# Edits to a minibinder against a DUF35 domain-containing protein

The target is a DUF35 domain-containing protein from the Terrabacteria group.

Target sequence: MTFPAVRDETSAPYFEALREGRLILRSCTRCGHVCRPDTLSCSSCHSDEITWVGSTGDGVVVSAVVDHASAPEPTVLALVELREGPWFASRILDVATASDVPVSTPVRLRITEFADGEAIPTFVLAT

Starting binder sequence: GEEEIDRRALELKEELFEAIENGDDNRIQWLADELKALGKQAPTEVVRQVITDVLKYMFKVQLQ

Computed backbone of the complex, before any changes:
């Protein structure tokens, strides 16, 4: 399942940070591993002692594909590895094909806002 | 060797597909972390293809 469509107590800080232009992640206070923000327990040591930490928003492309069915233009979807470690599956904006974003291409967070929904992290070429 | 890494990557793909279908976010994270570790240890063609297949599957499930 993807993240919830409506905030709850657990997810509210994440969405609040996005509205402020910030991406926050989960970090384990026991081992220091940095996880995706929807993690309830550390993926490394399984501790539930997790806290919010900020992300620089810098990352690199791990894999990319093109959704040709999207309208009005094809959408480039990628797995992005953030500098802090976690993978995000997200759109890469302002590119037309997966060959525009080969593996290791540097990307940078750009938060996409909607009038009728929560903001989401998306990425652009870092140059 | 790389044959063992490729075999594990293929097993991870199946487990990730199941976790994605079920929306099991913690399990997705655990399995993705293992797949990432395999890719850094041996970036074989099988491992790279598994990573791409997982990305495509995440996208397919979200569109349904």
């Amino acid at each position: 399942m993807t993240f919830p469509a409506v905030r709850d107590e657990t997810s509210a800080p994440y969405f609040e940070a996005l509205r402020e232009g910030r991406l926050i992640l989960r970090s384990c206070t026991r081992c220091g591993h940095v996880c995706r923000p929807d993690t309830l327990s550390c993926s490394s040591c399984h501790s539930d002692e997790i806290t919010w930490v900020g992300s620089t928003g810098d990352g690199v492309v791990v894999s990319a594909v093109v959704d040709h069915a999207s309208a009005p233009e094809p959408t480039v979807l990628a797995l992005v590895e953030l500098r802090e470690g976690p993978w995000f599956a997200s759109r890469i904006l302002d590119v037309a094909t997966a060959s525009d974003v080969p593996v290791s291409t540097p990307v940078r967070l750009r938060i996409t806002e909607f009038a009728d929904g929560e903001a989401i992290p998306t990425f652009v070429l870092a140059t | 060797g790389e044959e063992e890494i490729d075999r594990r990557a293929l097993e991870l793909k199946e487990e990730l597909f199941e976790a994605i279908e079920n929306g099991d976010d913690n399990r997705i994270q655990w399995l993705a972390d293992e797949l990432k570790a395999l890719g850094k240890q041996a970036p074989t063609e099988v491992v790279r293809q598994v990573i791409t297949d997982v990305l495509k599957y995440m996208f397919k499930v979200q569109l349904q």

Every structure and every effect on binding described here is a computed prediction, not a measurement.

1. D25G + Q62A is expected to enhance affinity greatly. In the binder's second helix, Asp25 lies against the target's Asp38, putting negative charges together; glycine removes the charge and only grazes that loop. In the third helix, Gln62 touches the target's Thr2, whereas alanine meets its Met1. Relief of repulsion is a plausible cause, although the edits are not tested separately. This design becomes the parent sequence, the running best on which further edits are made.

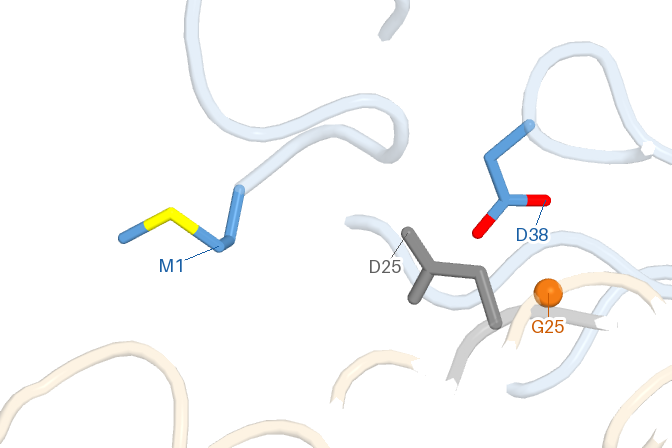
D25G near the target's Met1 and Asp38, with the old side chain gray, the new one orange and target residues blue. The close-ups each come from a single predicted structure, whose polar contacts are dashed; the description keeps to bonds found in a majority of the models.

2. With K36T + L55K + F59D, predicted affinity decreases sharply. In the parent sequence, Lys36 hydrogen-bonds to the backbone of the target's Gly85, while Leu55 and Phe59 cover a largely nonpolar stretch of target strands, including Val65, Leu77 and Leu79. The edited binder cannot be placed reliably, so its contacts are unknown. Burying charges on such a surface is probably costly, and the edits are dropped.

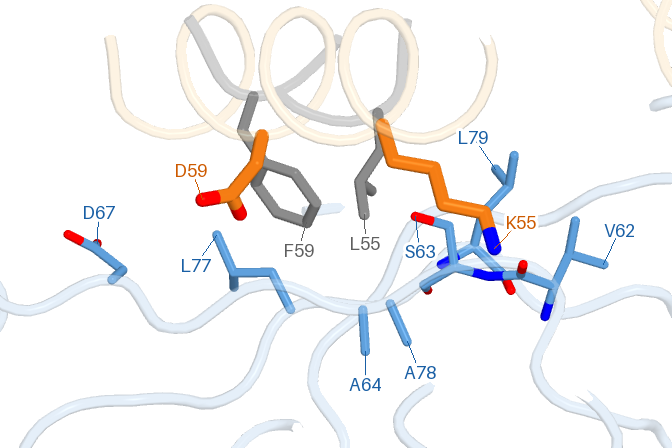
L55K and F59D laid onto the parent's pose, near target residues Val62 to Ala64 and Leu77 to Leu79.

3. N26H is expected to reduce affinity greatly. The binder's Asn26 hydrogen-bonds to the target backbone at Leu40 and Ser41, and to the Ser41 side chain. Histidine keeps the Ser41 bonds but loses the Leu40 bond and the contact with neighbouring Thr39. Its ring seems to fit this loop less well than a compact amide, so Asn26 stays.

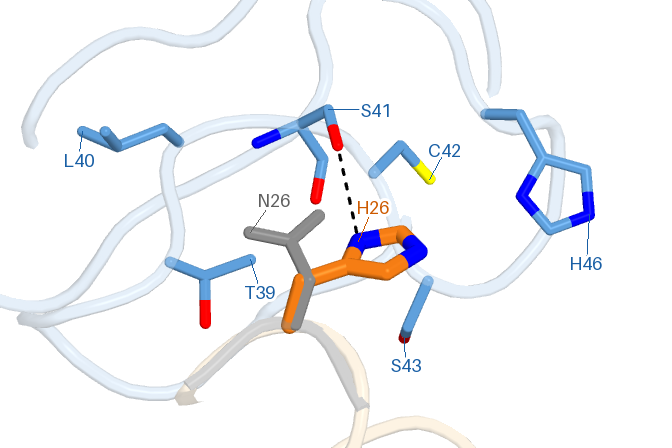
N26H beside target residues Thr39 to Ser43 and His46.

4. I51M leaves predicted affinity about the same. From the third helix, methionine rests on the target's Val62 and Trp87 just as isoleucine does, suggesting that either nonpolar side chain serves. Elsewhere, packing increases, but the binder's Asp33 loses its bond to the target's Ser43. The parent sequence keeps Ile51.

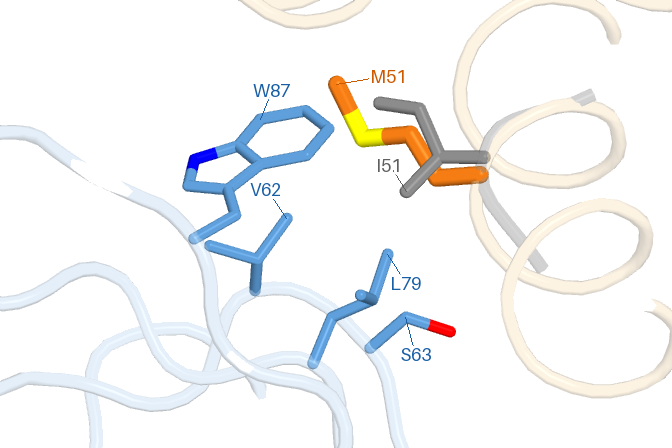
I51M with the target's Val62, Ser63, Leu79 and Trp87.

5. Predicted affinity decreases with I51V + T52I + F59W. The shorter Val51 hardly reaches the target's Val62 and Trp87, and Ile52 lacks the hydroxyl for threonine's bond to the target's Ser63. Trp59 stays on target Leu77 and reaches Thr75, but gives up Met1, Ala89 and Ser90. Any of these changes could loosen the third helix's fit, and none is kept.

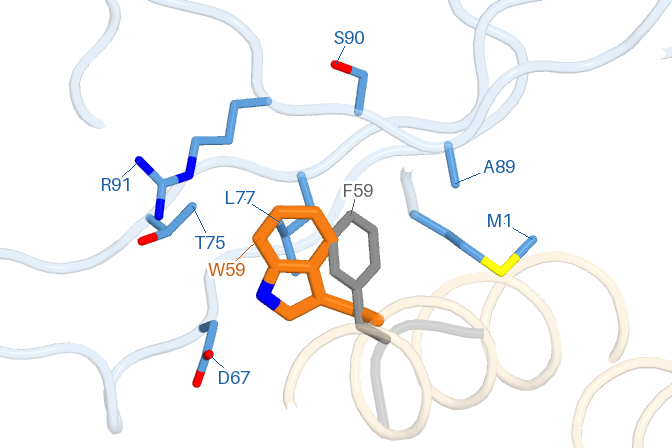
F59W among target residues including Thr75, Leu77, Ala89 and Ser90.

6. A32L is expected to enhance affinity. Alanine, in the second helix, only brushes the target's Trp87, whereas leucine extends far enough to lie against it. Covering more of this aromatic side chain probably helps, even though the binder's Asn26 and Met58 lose contact with the target's Thr39 and Phe3, respectively. Leu32 joins the parent sequence.

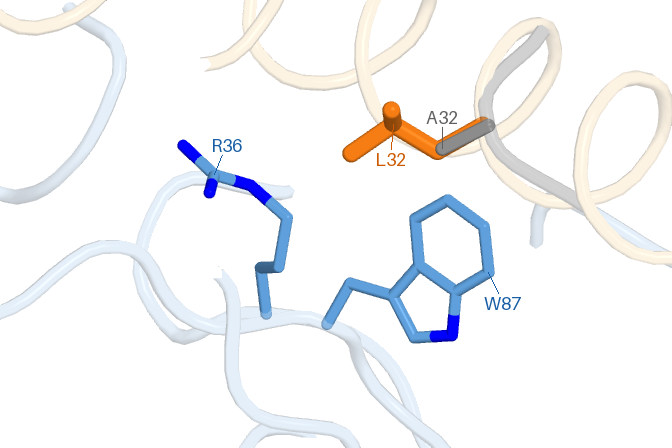
A32L with the target's Arg36 and Trp87.

7. I20Y + Q29M brings a large decrease in predicted affinity. Position 20, in the first helix, has no lasting target contact with either residue. The binder's Gln29, however, nestles among the target's Cys35, Arg36, Thr39 and Ser43 and hydrogen-bonds to the Arg36 backbone. Methionine loses that bond and most of the packing, and the binder's Asn26 loses its bonds to the target backbone too. Disruption of this polar network is the likelier cause, though Tyr20 may contribute. Both edits are discarded.

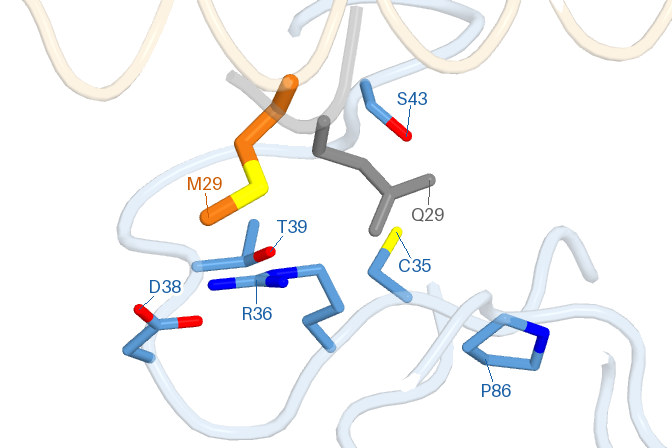
Q29M near the target's Cys35, Arg36, Thr39 and Ser43.

8. D33L + K36M is expected to reduce affinity severely. The binder's Asp33 hydrogen-bonds to the target's His33 and Ser43, and its Lys36 to the backbone of target Gly85. No trustworthy arrangement of the edited complex emerges, but nonpolar side chains cannot supply these bonds, which may explain the loss. The parent sequence stands.

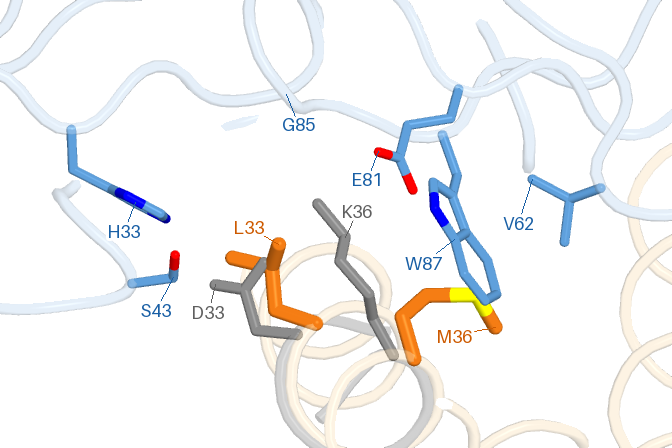
D33L and K36M laid onto the parent's pose, near the target's His33, Ser43, Glu81, Gly85 and Trp87.

9. For G25K + L35Y + M58Y, predicted affinity decreases greatly. Lys25 now touches the target's Asp38, and Tyr35 leans on the target's Trp87 as leucine does. Tyr58 hydrogen-bonds to target Arg36 and meets Ala89, both of which methionine only skims. These contacts look favorable and do not explain the outcome. The edits are set aside.

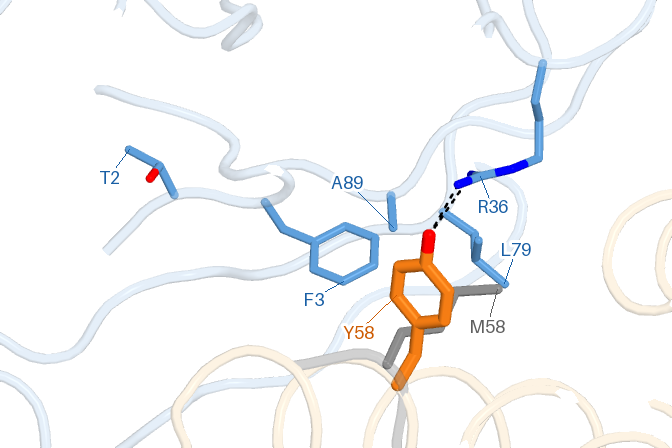
M58Y with the target's Thr2, Phe3, Arg36, Leu79 and Ala89.

10. Q29D + K36V is expected to reduce affinity by a wide margin. Asp29 preserves glutamine's contacts and adds a hydrogen bond to the target's Ser43. Val36 still touches the target's Trp87, but loses lysine's contact with Glu81 and its bond to the Gly85 backbone. That points toward position 36, although a short, charged side chain at 29 could also carry a cost. Neither edit goes forward.

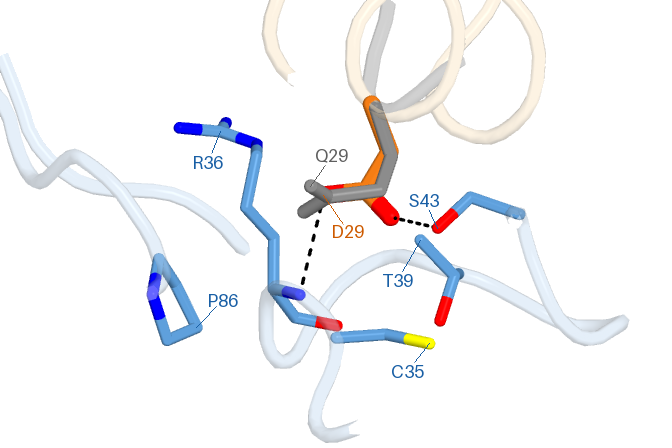
Q29D among the target's Cys35, Arg36, Thr39, Ser43 and Pro86.

11. N26D + Q29E + Y57H makes little difference to predicted affinity. Both acids resemble the amides they replace and keep their hydrogen bonds: Asp26 to the target's Leu40 and Ser41, and Glu29 to its Arg36 backbone. Glu29 also forms a salt bridge with that arginine, perhaps offset by the cost of stripping water from the charges. Neither residue at 57 engages the target steadily. The parent sequence is retained.

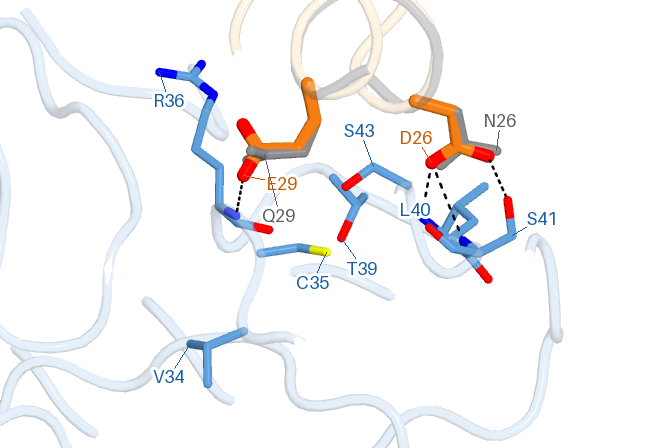
N26D and Q29E near the target's Arg36, Thr39, Leu40, Ser41 and Ser43.

12. After I20L, predicted affinity is essentially unchanged. Neither isoleucine nor leucine makes a persistent target contact from this site in the first helix, so exchanging such similar side chains probably matters little to the interface. Ile20 stays.

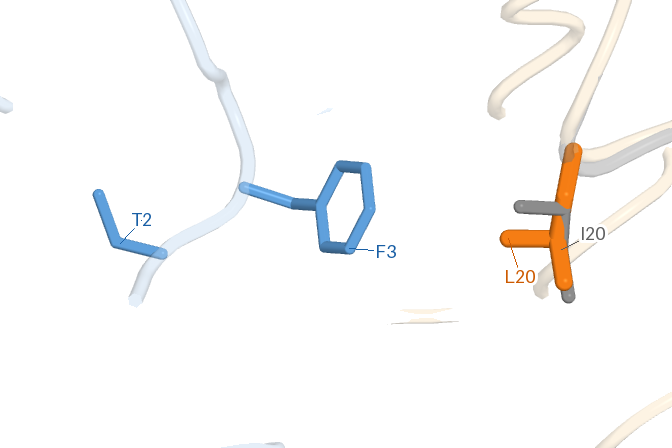
I20L with the target's Thr2 and Phe3.

13. K56A is expected to leave affinity roughly where it is. The binder's Lys56 rests on the target's Val65, a contact that alanine loses. The binder's Leu32 and Lys36 also slip away from target Trp87 and Glu81, respectively. These contacts appear dispensable here, so direct packing may be only part of the benefit of Leu32. The edit is not adopted.

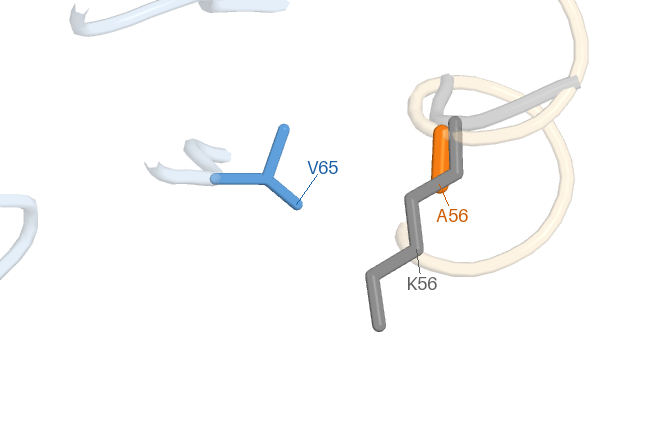
K56A beside the target's Val65.

14. With L55M, predicted affinity holds about level. Methionine covers the same target strand residues as leucine, Ser63 to Val65, Ala78 and Leu79, and also reaches Leu77. The patch seems to accept either medium-sized nonpolar side chain, with no clear reward for the extra reach. The parent sequence keeps Leu55.

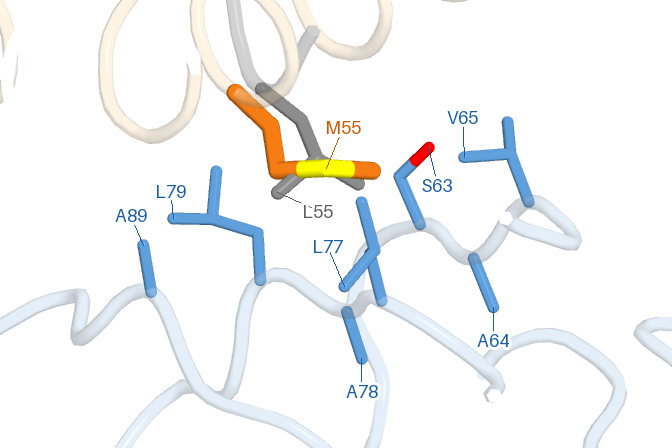
L55M with target residues Ser63 to Val65, Leu77 to Leu79, and Ala89.

15. N26D + T52K produces no clear change in predicted affinity. Asp26 again maintains the bonds to the target's Leu40 and Ser41. Lys52 trades threonine's hydrogen bond to target Ser63 for contact with Val65, which suggests that this bond is replaceable in this combination. The parent sequence remains as it is.

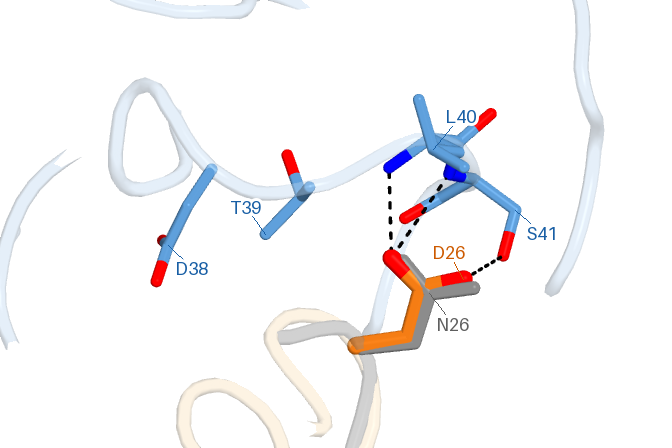
N26D beside target residues Asp38 to Ser41.

16. N26D + Q29E is expected to give much the same affinity as the parent sequence. As in design 11, the acids preserve the amides' hydrogen bonds, and Glu29 pairs with the target's Arg36. Because the binder keeps Tyr57 this time, Y57H is unlikely to be masking a benefit in that earlier design. The amides are retained.

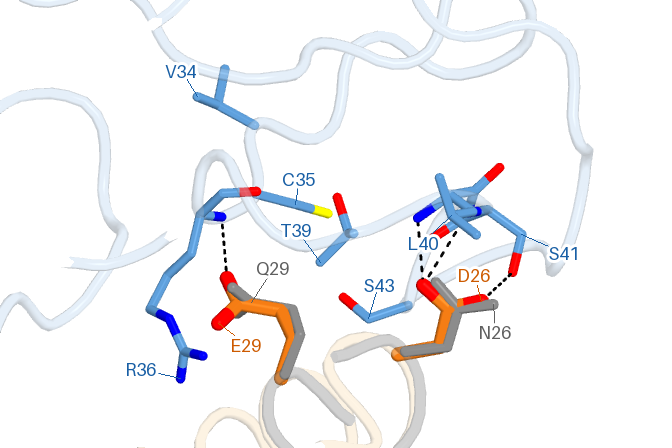
N26D and Q29E with target residues Val34 to Arg36, Thr39 to Ser41, and Ser43.

17. With W30E + G39Y + L63N, predicted affinity increases. Gly39, in the second helix, has no stable target contact, but tyrosine reaches the target's Val62 and Trp87. Glu30 only grazes target Ser43, which tryptophan rests against, and position 63 stays clear of regular contact. The binder's Lys40 gains a salt bridge to target Glu81 and its Ile51 meets Val62, while its Leu32, Lys36 and Leu55 part from target Trp87, Glu81 and Val65, respectively. The tyrosine's nonpolar packing is a plausible cause, but no design isolates it. All three edits are carried forward.

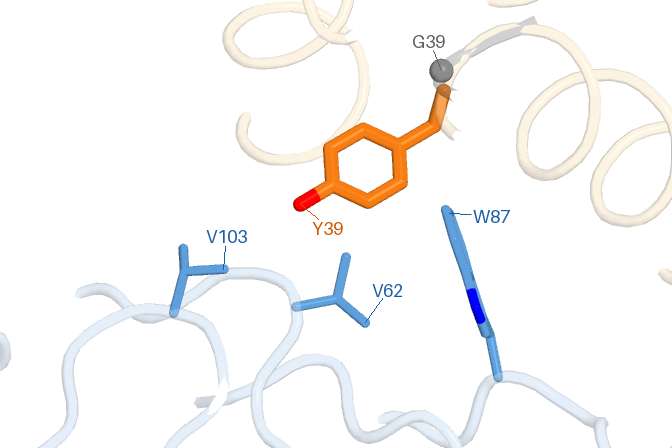
G39Y with the target's Val62, Trp87 and Val103.

Design 17 is the best overall. It carries D25G + W30E + A32L + G39Y + Q62A + L63N, has a confidently modelled interface, and is expected to bind far more strongly than the starting design.

Final binder sequence: GEEEIDRRALELKEELFEAIENGDGNRIQELLDELKALYKQAPTEVVRQVITDVLKYMFKVANQ

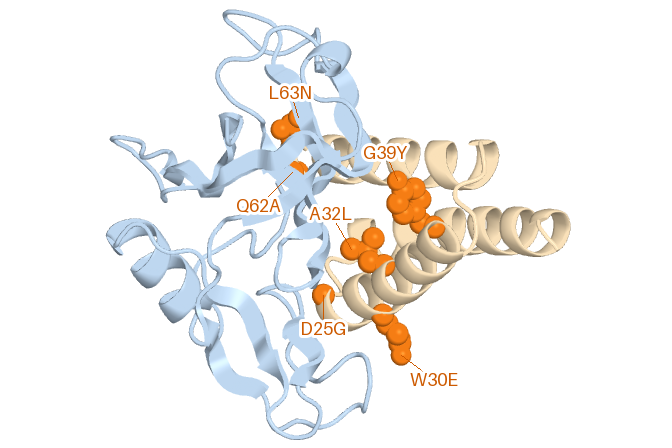
The final complex, with the target pale blue, the binder pale orange and side chains that differ from the start as orange spheres.

Against this target, the predictions favor well-fitted polar side chains along the binder's second helix. Asn26 bonds to the target loop at Leu40 and Ser41, and Gln29 to the target's Arg36 backbone; acids of matching shape are tolerated at both. Asp33 pairs with target His33 and Ser43, and Lys36 with the target's Gly85 backbone, though the evidence for positions 29, 33 and 36 comes from combined edits.

They also favor nonpolar cover for the target's strands. The binder's Leu35, Tyr39 and Ile51 gather around target Trp87, with leucine preferred to alanine at nearby position 32, while its Leu55 and Phe59 cover the surface around target Leu77. Methionine serves about as well at 51 or 55, and positions 52, 56 and 57 allow some change.

The predictions argue against histidine at binder position 26. Less certainly, they disfavor an acid at 25 facing the target's Asp38, where glycine fares best, as well as nonpolar replacements at 29, 33 or 36 and charges at 55 or 59. Extra bulk or an added salt bridge does not by itself ensure higher predicted affinity.